# Interface substitutions in a nanobody designed against a Legionella peptide synthase

The starting design was a 114-residue nanobody (VHH) modelled against a largely helical surface of a peptide synthase from Legionella quinlivanii. All structures and binding effects described here were computed rather than measured.

Target sequence: MNTQQFNTLIADEEIPDGLIDSLQKCWLELFNSTSIDLNESFFHLGADSITVLKLLFRIQQQFGIRLVFRDIFENPTINLQAHLIKCKTHELS

Starting nanobody: QVQLQESGGGLVQAGGSLRLSCAASGSSISGDLAGWYRQAPGKQREFVAISLNGNTAYAGSVKGRFTISRDNAKNTVYLQMNSLEPEDTAVYYCNVDTGDDDYWGQGTQVTVSA

This is the structural model for those sequences.
């Protein structure tokens, strides 16, 4: 076991499939794309501050969660954002 | 249904200022994505500014000169335009996206003379 493997252990609750599918749909519509890898970076796809604001709006509309710019910079992939939304939804319930 | 009415356009000299207003009626727009777009003759409509819950973003060509703001009590969106240039000449449109629907105003002409 090396030091890098030590840092990858995550004890997470399972993300509902519907959450990831809905979030991926938001991304596909924003980029007018038919496929985006769940670990692809939002910023590698050519996103700018306008695109981030549109994503924040779509997340607010779809999930009822108000995120900020920092949330997207710190969680730039669909998988990371799904975990963040899951956590925020649990805090609100 | 949301209806949008722009006002505040007109003729102004280069270096001058204008403030555009977009009054919304029918429903509150306070939680919606609101913005300004513009279209010069023979060109595609281009993004100018958007606002969501106190967050703003601007086209690079207007950043530092234009400011979008809202007055939720008046259900109105504003565009303060300073240091105007002839290249800013266009019809300016207010837009509100409610998630379900996308609403546009009729537009207001801004003409900047050299």
């Amino acid at each position: 076991m090396n030091t890098q493997q030590f840092n990858t252990l995550i004890a997470d609750e399972e993300i509902p499939d519907g959450l990831i599918d809905s979030l991926q749909k938001c991304w596909l519509e924003l980029f007018n794309s038919t496929s985006i890898d769940l670990n692809e970076s939002f910023f590698h796809l050519g996103a700018d501050s306008i695109t981030v604001l549109k994503l924040l709006f779509r997340i607010q509309q779809q999930f009822g969660i108000r995120l900020v710019f920092r949330d997207i910079f710190e969680n730039p992939t669909i998988n990371l954002q799904a975990h963040l939304i899951k956590c925020k939804t649990h805090e609100l319930s | 249904q949301v209806q949008l009415q722009e006002s505040g356009g007109g003729l102004v000299q280069a270096g001058g200022s204008l403030r555009l207003s977009c009054a919304a009626s029918g429903s509150s727009i306070s939680g919606d994505l609101a913005g300004w777009y513009r279209q010069a003759p023979g060109k595609q409509r281009e993004f100018v500014a958007i606002s969501l819950n106190g967050n703003t973003a601007y086209a690079g060509s207007v950043k530092g000169r234009f400011t979008i703001s809202r007055d939720n009590a008046k259900n109105t969106v504003y565009l303060q335009m300073n240091s105007l240039e002839p290249e800013d000449t266009a019809v300016y449109y207010c837009n509100v996206d409610t998630g379900d629907d996308d609403y546009w105003g009729q537009g207001t002409q801004v003409t900047v003379s050299a």

Numbering is sequential along each chain and follows no antibody scheme. In the nanobody's CDR2, Leu52 lay against target Leu53, Leu56 and Phe57, while Asn53 hydrogen-bonded to target Gln60 and rested on target Arg66. Binder Ile50 met target Ile50 and Leu53, Asn55 met target Leu53, and Ala57 met target Ser49 and Ile50.

Leu33 of CDR1 and Asp97 of CDR3 both contacted target Phe57. The backbone of binder Gly31 hydrogen-bonded to target Gln60, and framework Phe47 leaned on target Ile50. Each candidate carried substitutions in the nanobody and was compared with its parent, the best design up to that point, termed the baseline.

## The three loops around target Phe57 and Leu53

For the Thr98Tyr candidate, predicted affinity fell relative to the baseline. Thr98 of CDR3 had only grazed target Phe57 and Gln61, and the tyrosine variant could not be placed reliably. A large ring may have been hard to accommodate at this edge.

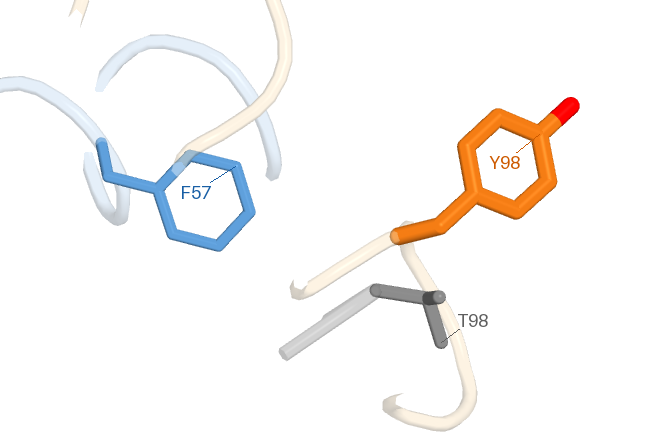
Thr98Tyr beside target Phe57, with the old side chain in gray, the new one in orange and the target in blue. These views use one predicted model apiece and draw its polar contacts as dashes; the discussion ignores those that don't recur across predictions.

With Leu33Ala/Asn53Tyr, modelled binding weakened, and no dependable pose emerged. The pair shortened the side chain on target Phe57 and removed the amide bonded to target Gln60. Either loss could have been responsible.

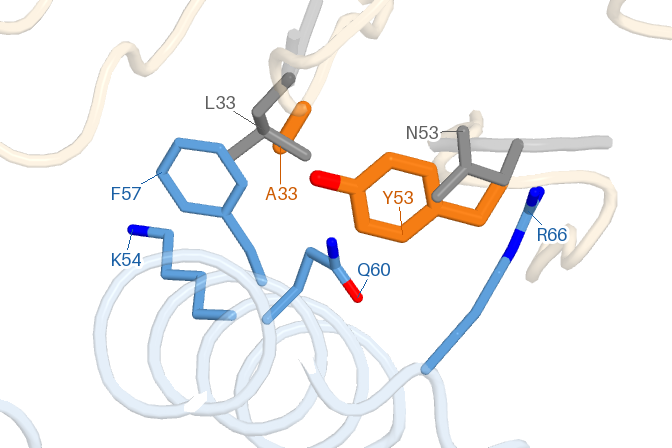
Leu33Ala/Asn53Tyr with target Lys54, Phe57, Gln60 and Arg66.

The predicted affinity conferred by Asn55Leu exceeded that of the baseline. Leucine kept this CDR2 position's contact with target Leu53 and also reached target Phe69, suggesting that a nonpolar side chain suited this hydrophobic pair better than an amide. The substitution was carried forward.

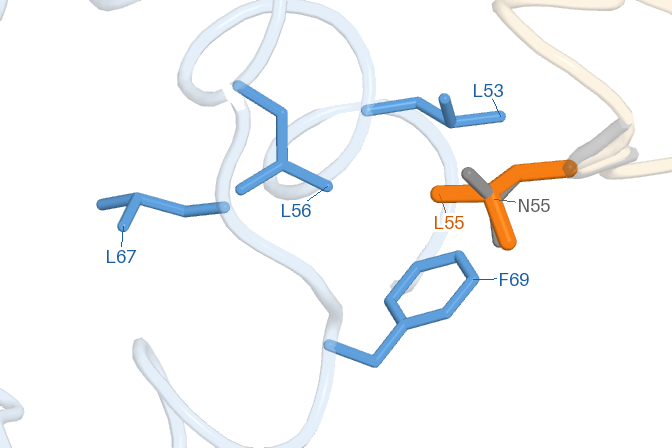
Asn55Leu with target Leu53, Leu56, Leu67 and Phe69.

## The CDR3 edge

As for Thr98Asn, computed binding stayed about where it was, and the baseline was kept. Like threonine, asparagine only brushed target Phe57 and Gln61, so one small polar residue apparently stood in for another.

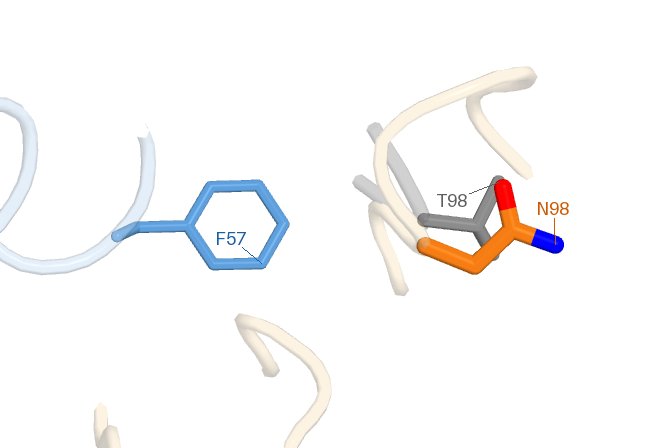
Thr98Asn beside target Phe57.

Predicted binding under Gly99Asn was severely impaired. Gly99 had scarcely met target Phe57 and Gln61, and the variant had no reliable placement, so contacts did not explain the loss. The loop may have needed glycine's small size or backbone freedom.

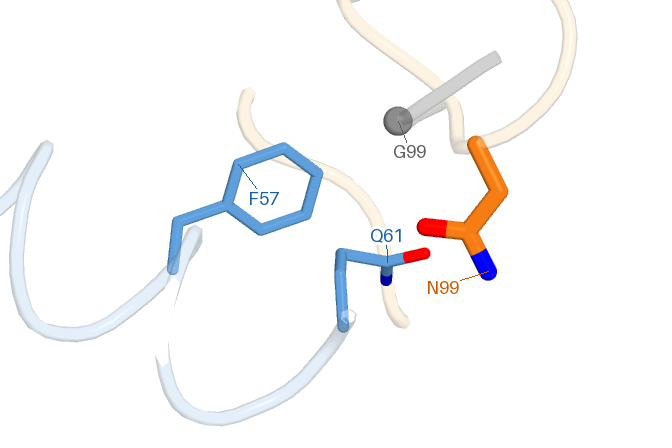
Gly99Asn laid onto the earlier design's pose, with target Phe57 and Gln61.

## The CDR1 and CDR2 contact surface

For the Asn53Asp candidate, expected affinity dropped. Aspartate formed a salt bridge with target Arg66 but lost the hydrogen bond to target Gln60. Unlike an amide, a carboxylate cannot donate a hydrogen bond, and the new charge pair apparently did not compensate.

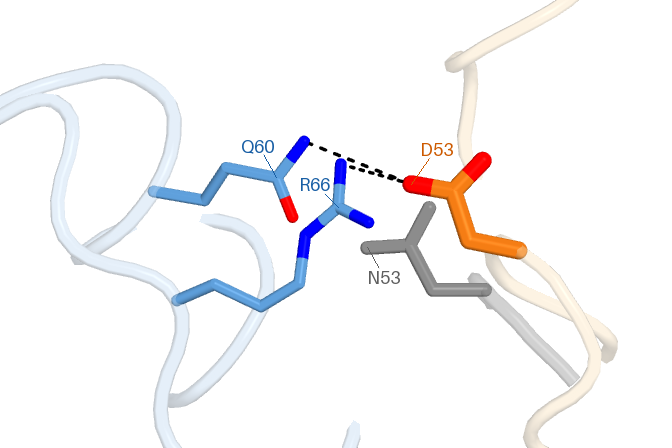
Asn53Asp with target Gln60 and Arg66.

With Leu33Ile, predicted binding held roughly steady. The nanobody adopted a different pose, in which residue 33 lay on target Lys54 and Arg58 instead of Phe57. The two isomers were thus not structurally equivalent, and leucine was retained.

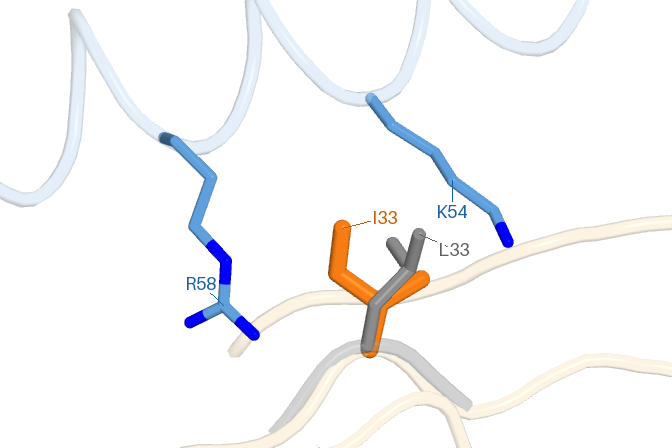
Leu33Ile with target Lys54 and Arg58, the old binder laid onto the new pose.

The computed affinity conferred by Leu55Val trailed that of the baseline. The pose was uncertain, but the shorter valine may have been unable to span target Leu53 and Phe69 as leucine had.

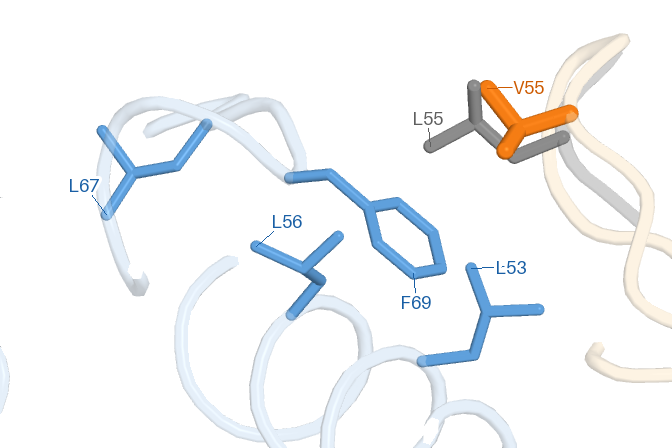
Leu55Val with target Leu53, Leu56, Leu67 and Phe69.

In the case of Leu52Gln/Asn53Lys, modelled binding became far worse, with no trustworthy pose. A polar amide replaced the leucine on target Leu53, Leu56 and Phe57, and a positive charge replaced the asparagine beside target Gln60 and Arg66. Both were plausible liabilities, which this candidate could not separate.

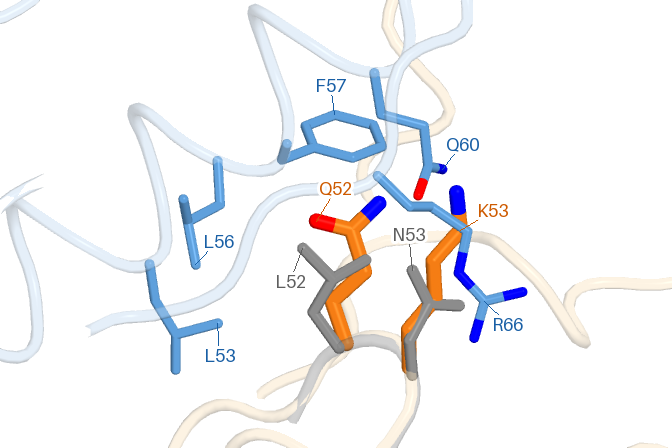
Leu52Gln/Asn53Lys laid onto the earlier design's pose, with target Leu53, Leu56, Phe57, Gln60 and Arg66.

Predicted binding under Leu52Val was impaired, and the complex was poorly defined. Because valine is also nonpolar, leucine's length and shape probably mattered for covering target Leu53, Leu56 and Phe57.

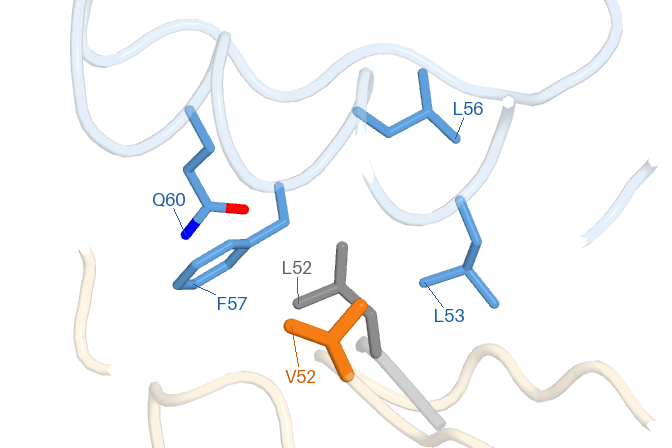
Leu52Val with target Leu53, Leu56, Phe57 and Gln60.

For the Leu55Asn/Ala57Ile candidate, computed affinity fell, and no pose could be assigned with confidence. Reverting residue 55 presumably gave up the contact with target Phe69. Whether isoleucine also crowded target Ser49 and Ile50, where alanine had sat, remained unresolved.

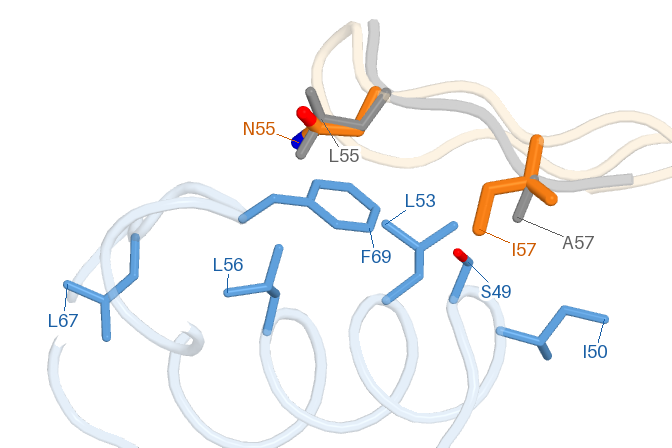
Leu55Asn/Ala57Ile with target Ser49, Ile50, Leu53 and Phe69 among the residues drawn.

## The aspartates near target Phe57

With Asp32Pro/Asp97Asn, predicted binding weakened sharply. Asp32 of CDR1 had been marginal to target Phe57, whereas Asp97 of CDR3 had rested on it, and the variant lacked a credible placement. Proline's backbone restriction or the loss of negative charge near a basic stretch of the target helix could have contributed.

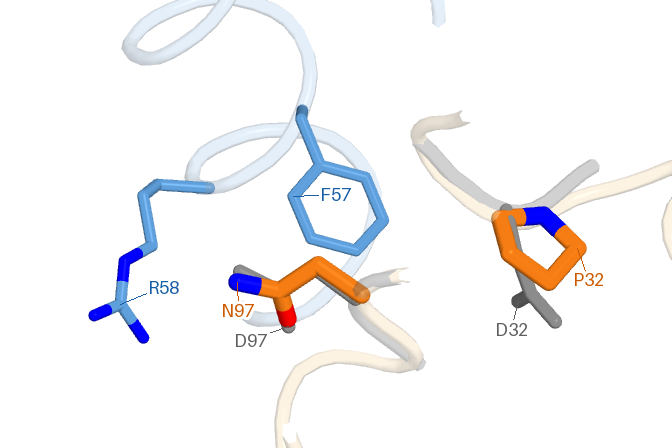
Asp32Pro/Asp97Asn with target Phe57 and Arg58.

## CDR2 along the target helix

The expected affinity conferred by Thr56Val roughly equalled that of the baseline, which was retained. Both side chains only skimmed target Leu53 and Phe69, suggesting that the hydroxyl contributed little.

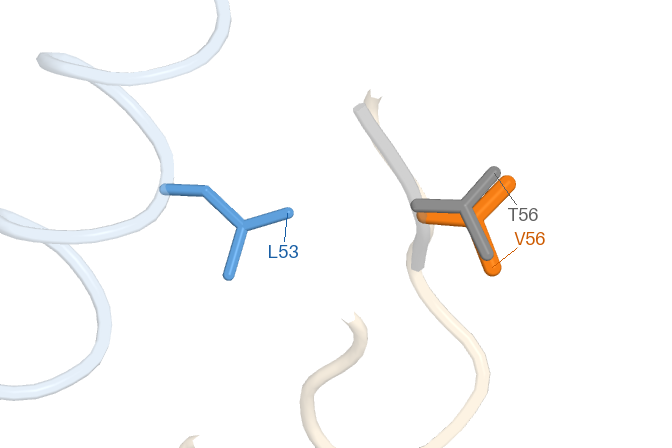
Thr56Val beside target Leu53.

When it came to Ala57Tyr, modelled binding got worse. Tyrosine kept the contact with target Ile50 but lost target Ser49, and the pose shifted. Binder Asp97 gained salt bridges to target Lys54 and Arg58, and Gly99 gained a backbone hydrogen bond to target Gln62. However, binder Gly31 lost its bond to target Gln60, and Leu52 left target Leu53 and Leu56. The ring appeared to displace hydrophobic packing that the new polar contacts could not replace.

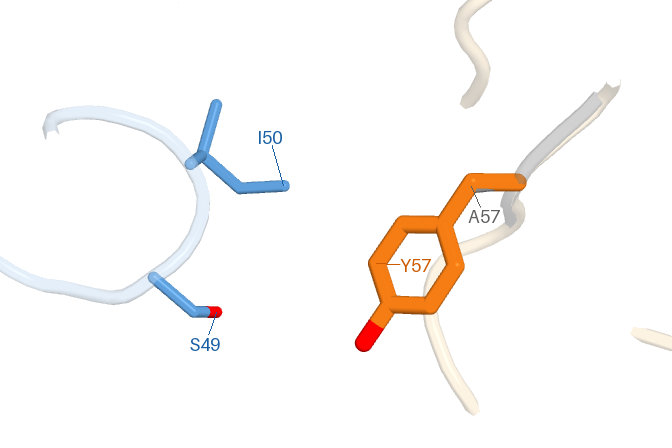
Ala57Tyr with target Ser49 and Ile50, the old binder laid onto the new pose.

Predicted binding under Leu52Gln alone was greatly impaired, with no reliable pose. Burying an amide against target Leu53, Leu56 and Phe57 was probably costly. This substitution could account for the loss with Leu52Gln/Asn53Lys, although the lysine's own effect remained unknown.

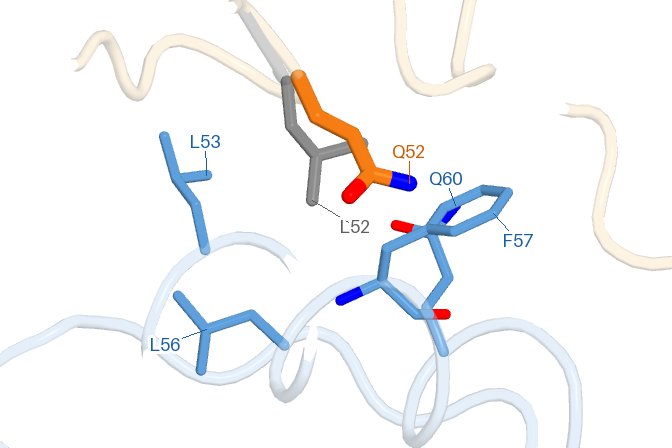
Leu52Gln laid onto the earlier design's pose, with target Leu53, Leu56, Phe57 and Gln60.

For the Ile50Ala/Thr56Ala candidate, predicted affinity rose substantially. Binder residue 50 largely withdrew from target Ile50 and Leu53, and residue 56 stayed peripheral to target Leu53 and Phe69. Meanwhile, binder Leu33 added target Leu53 and Lys54 to its contact with Phe57. Removing bulk may have let CDR1 settle more closely on the helix, although neither substitution was tested alone. Both were carried forward.

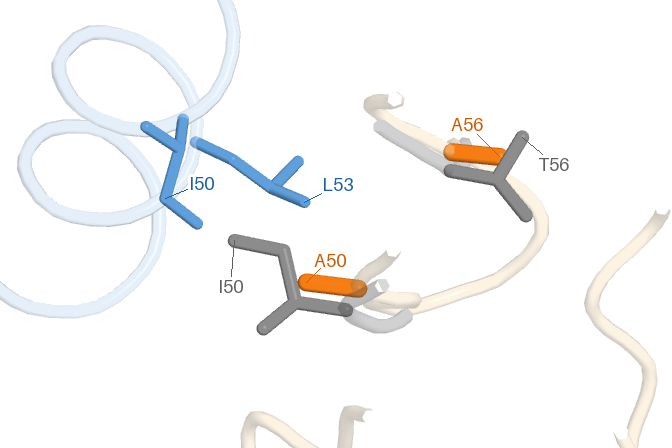
Ile50Ala/Thr56Ala with target Ile50 and Leu53.

## The rim and centre of the interface

With Thr98Val, computed binding weakened markedly against the new baseline, and the pose was indeterminate. Threonine's faint contacts with target Phe57 and Gln61 did not explain this. Since the similarly shaped valine and the bulky tyrosine both lost ground while asparagine did not, the position seemed to prefer a small polar group.

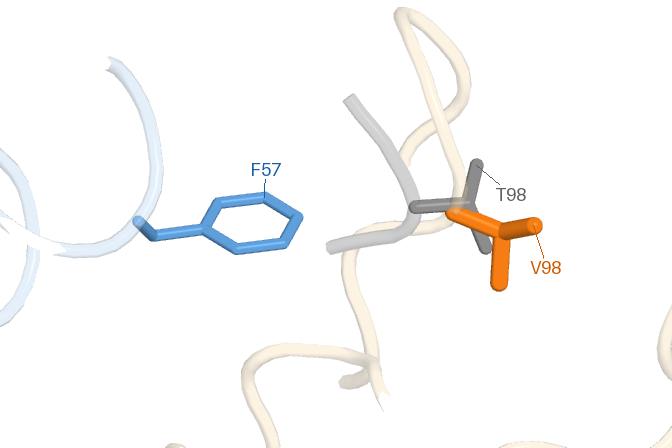
Thr98Val laid onto the earlier design's pose, beside target Phe57.

The predicted affinity conferred by Ala56Arg about matched that of the baseline, and alanine was kept. Alanine had lightly touched target Leu53 and Phe69, and arginine grazed only the latter. Tolerance of so long a charged residue suggested that the position faced solvent.

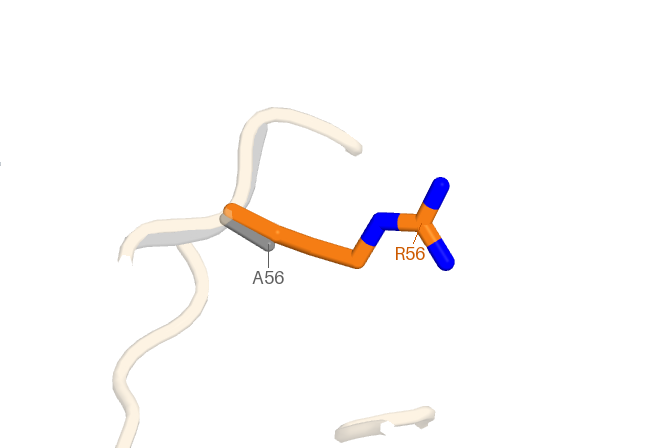
Ala56Arg, with no target residue close enough to be drawn.

As for Leu33Gly/Ala50Asp, modelled binding became much worse, and no dependable complex was obtained. Glycine removed the side chain lying on target Leu53, Lys54 and Phe57, while aspartate introduced a charge near the nonpolar target Ile50 and Leu53. Either change, or both, could have caused the loss.

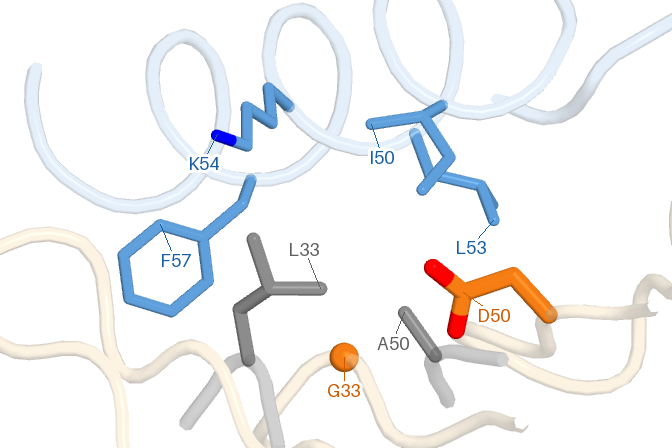
Leu33Gly/Ala50Asp with target Ile50, Leu53, Lys54 and Phe57.

## The interface as a whole

The best design carried Ile50Ala/Asn55Leu/Thr56Ala. It was predicted to bind far better than the starting nanobody, and its interface was modelled with moderate confidence.

Final nanobody: QVQLQESGGGLVQAGGSLRLSCAASGSSISGDLAGWYRQAPGKQREFVAASLNGLAAYAGSVKGRFTISRDNAKNTVYLQMNSLEPEDTAVYYCNVDTGDDDYWGQGTQVTVSA

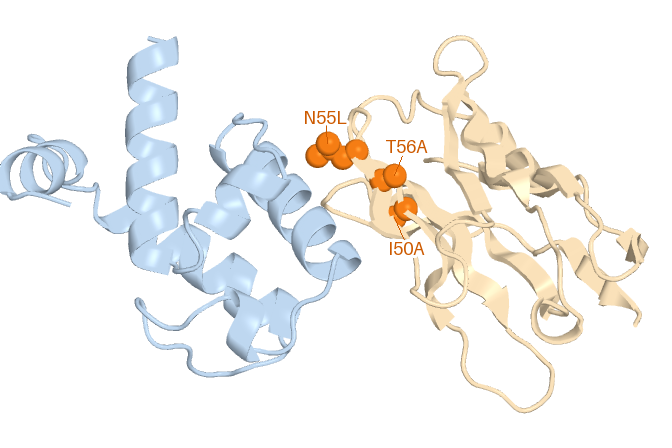
The whole final complex, with the target in pale blue, the binder in pale orange and the Ile50Ala/Asn55Leu/Thr56Ala side chains as orange spheres.

The predictions favored a binder that covered the target's hydrophobic face with leucines: Leu52 on target Leu53, Leu56 and Phe57, Leu55 on target Leu53 and Phe69, and Leu33 on target Leu53, Lys54 and Phe57. Around this core, binder Asn53 and the Gly31 backbone bonded to target Gln60, Phe47 met target Ile50, and Asp97 met target Phe57. Small residues were favored nearby, namely alanine at binder position 57 and the alanine pair at 50 and 56, although 56 itself was permissive. CDR3 fared best with a small polar residue at 98 and glycine at 99.

The predictions disfavored a polar side chain at binder position 52, shortening at 52 or 55, a carboxylate at 53, an aromatic ring at 57 or 98, and valine at 98. New salt bridges brought no predicted benefit where they came at the expense of hydrophobic packing or a hydrogen bond to target Gln60.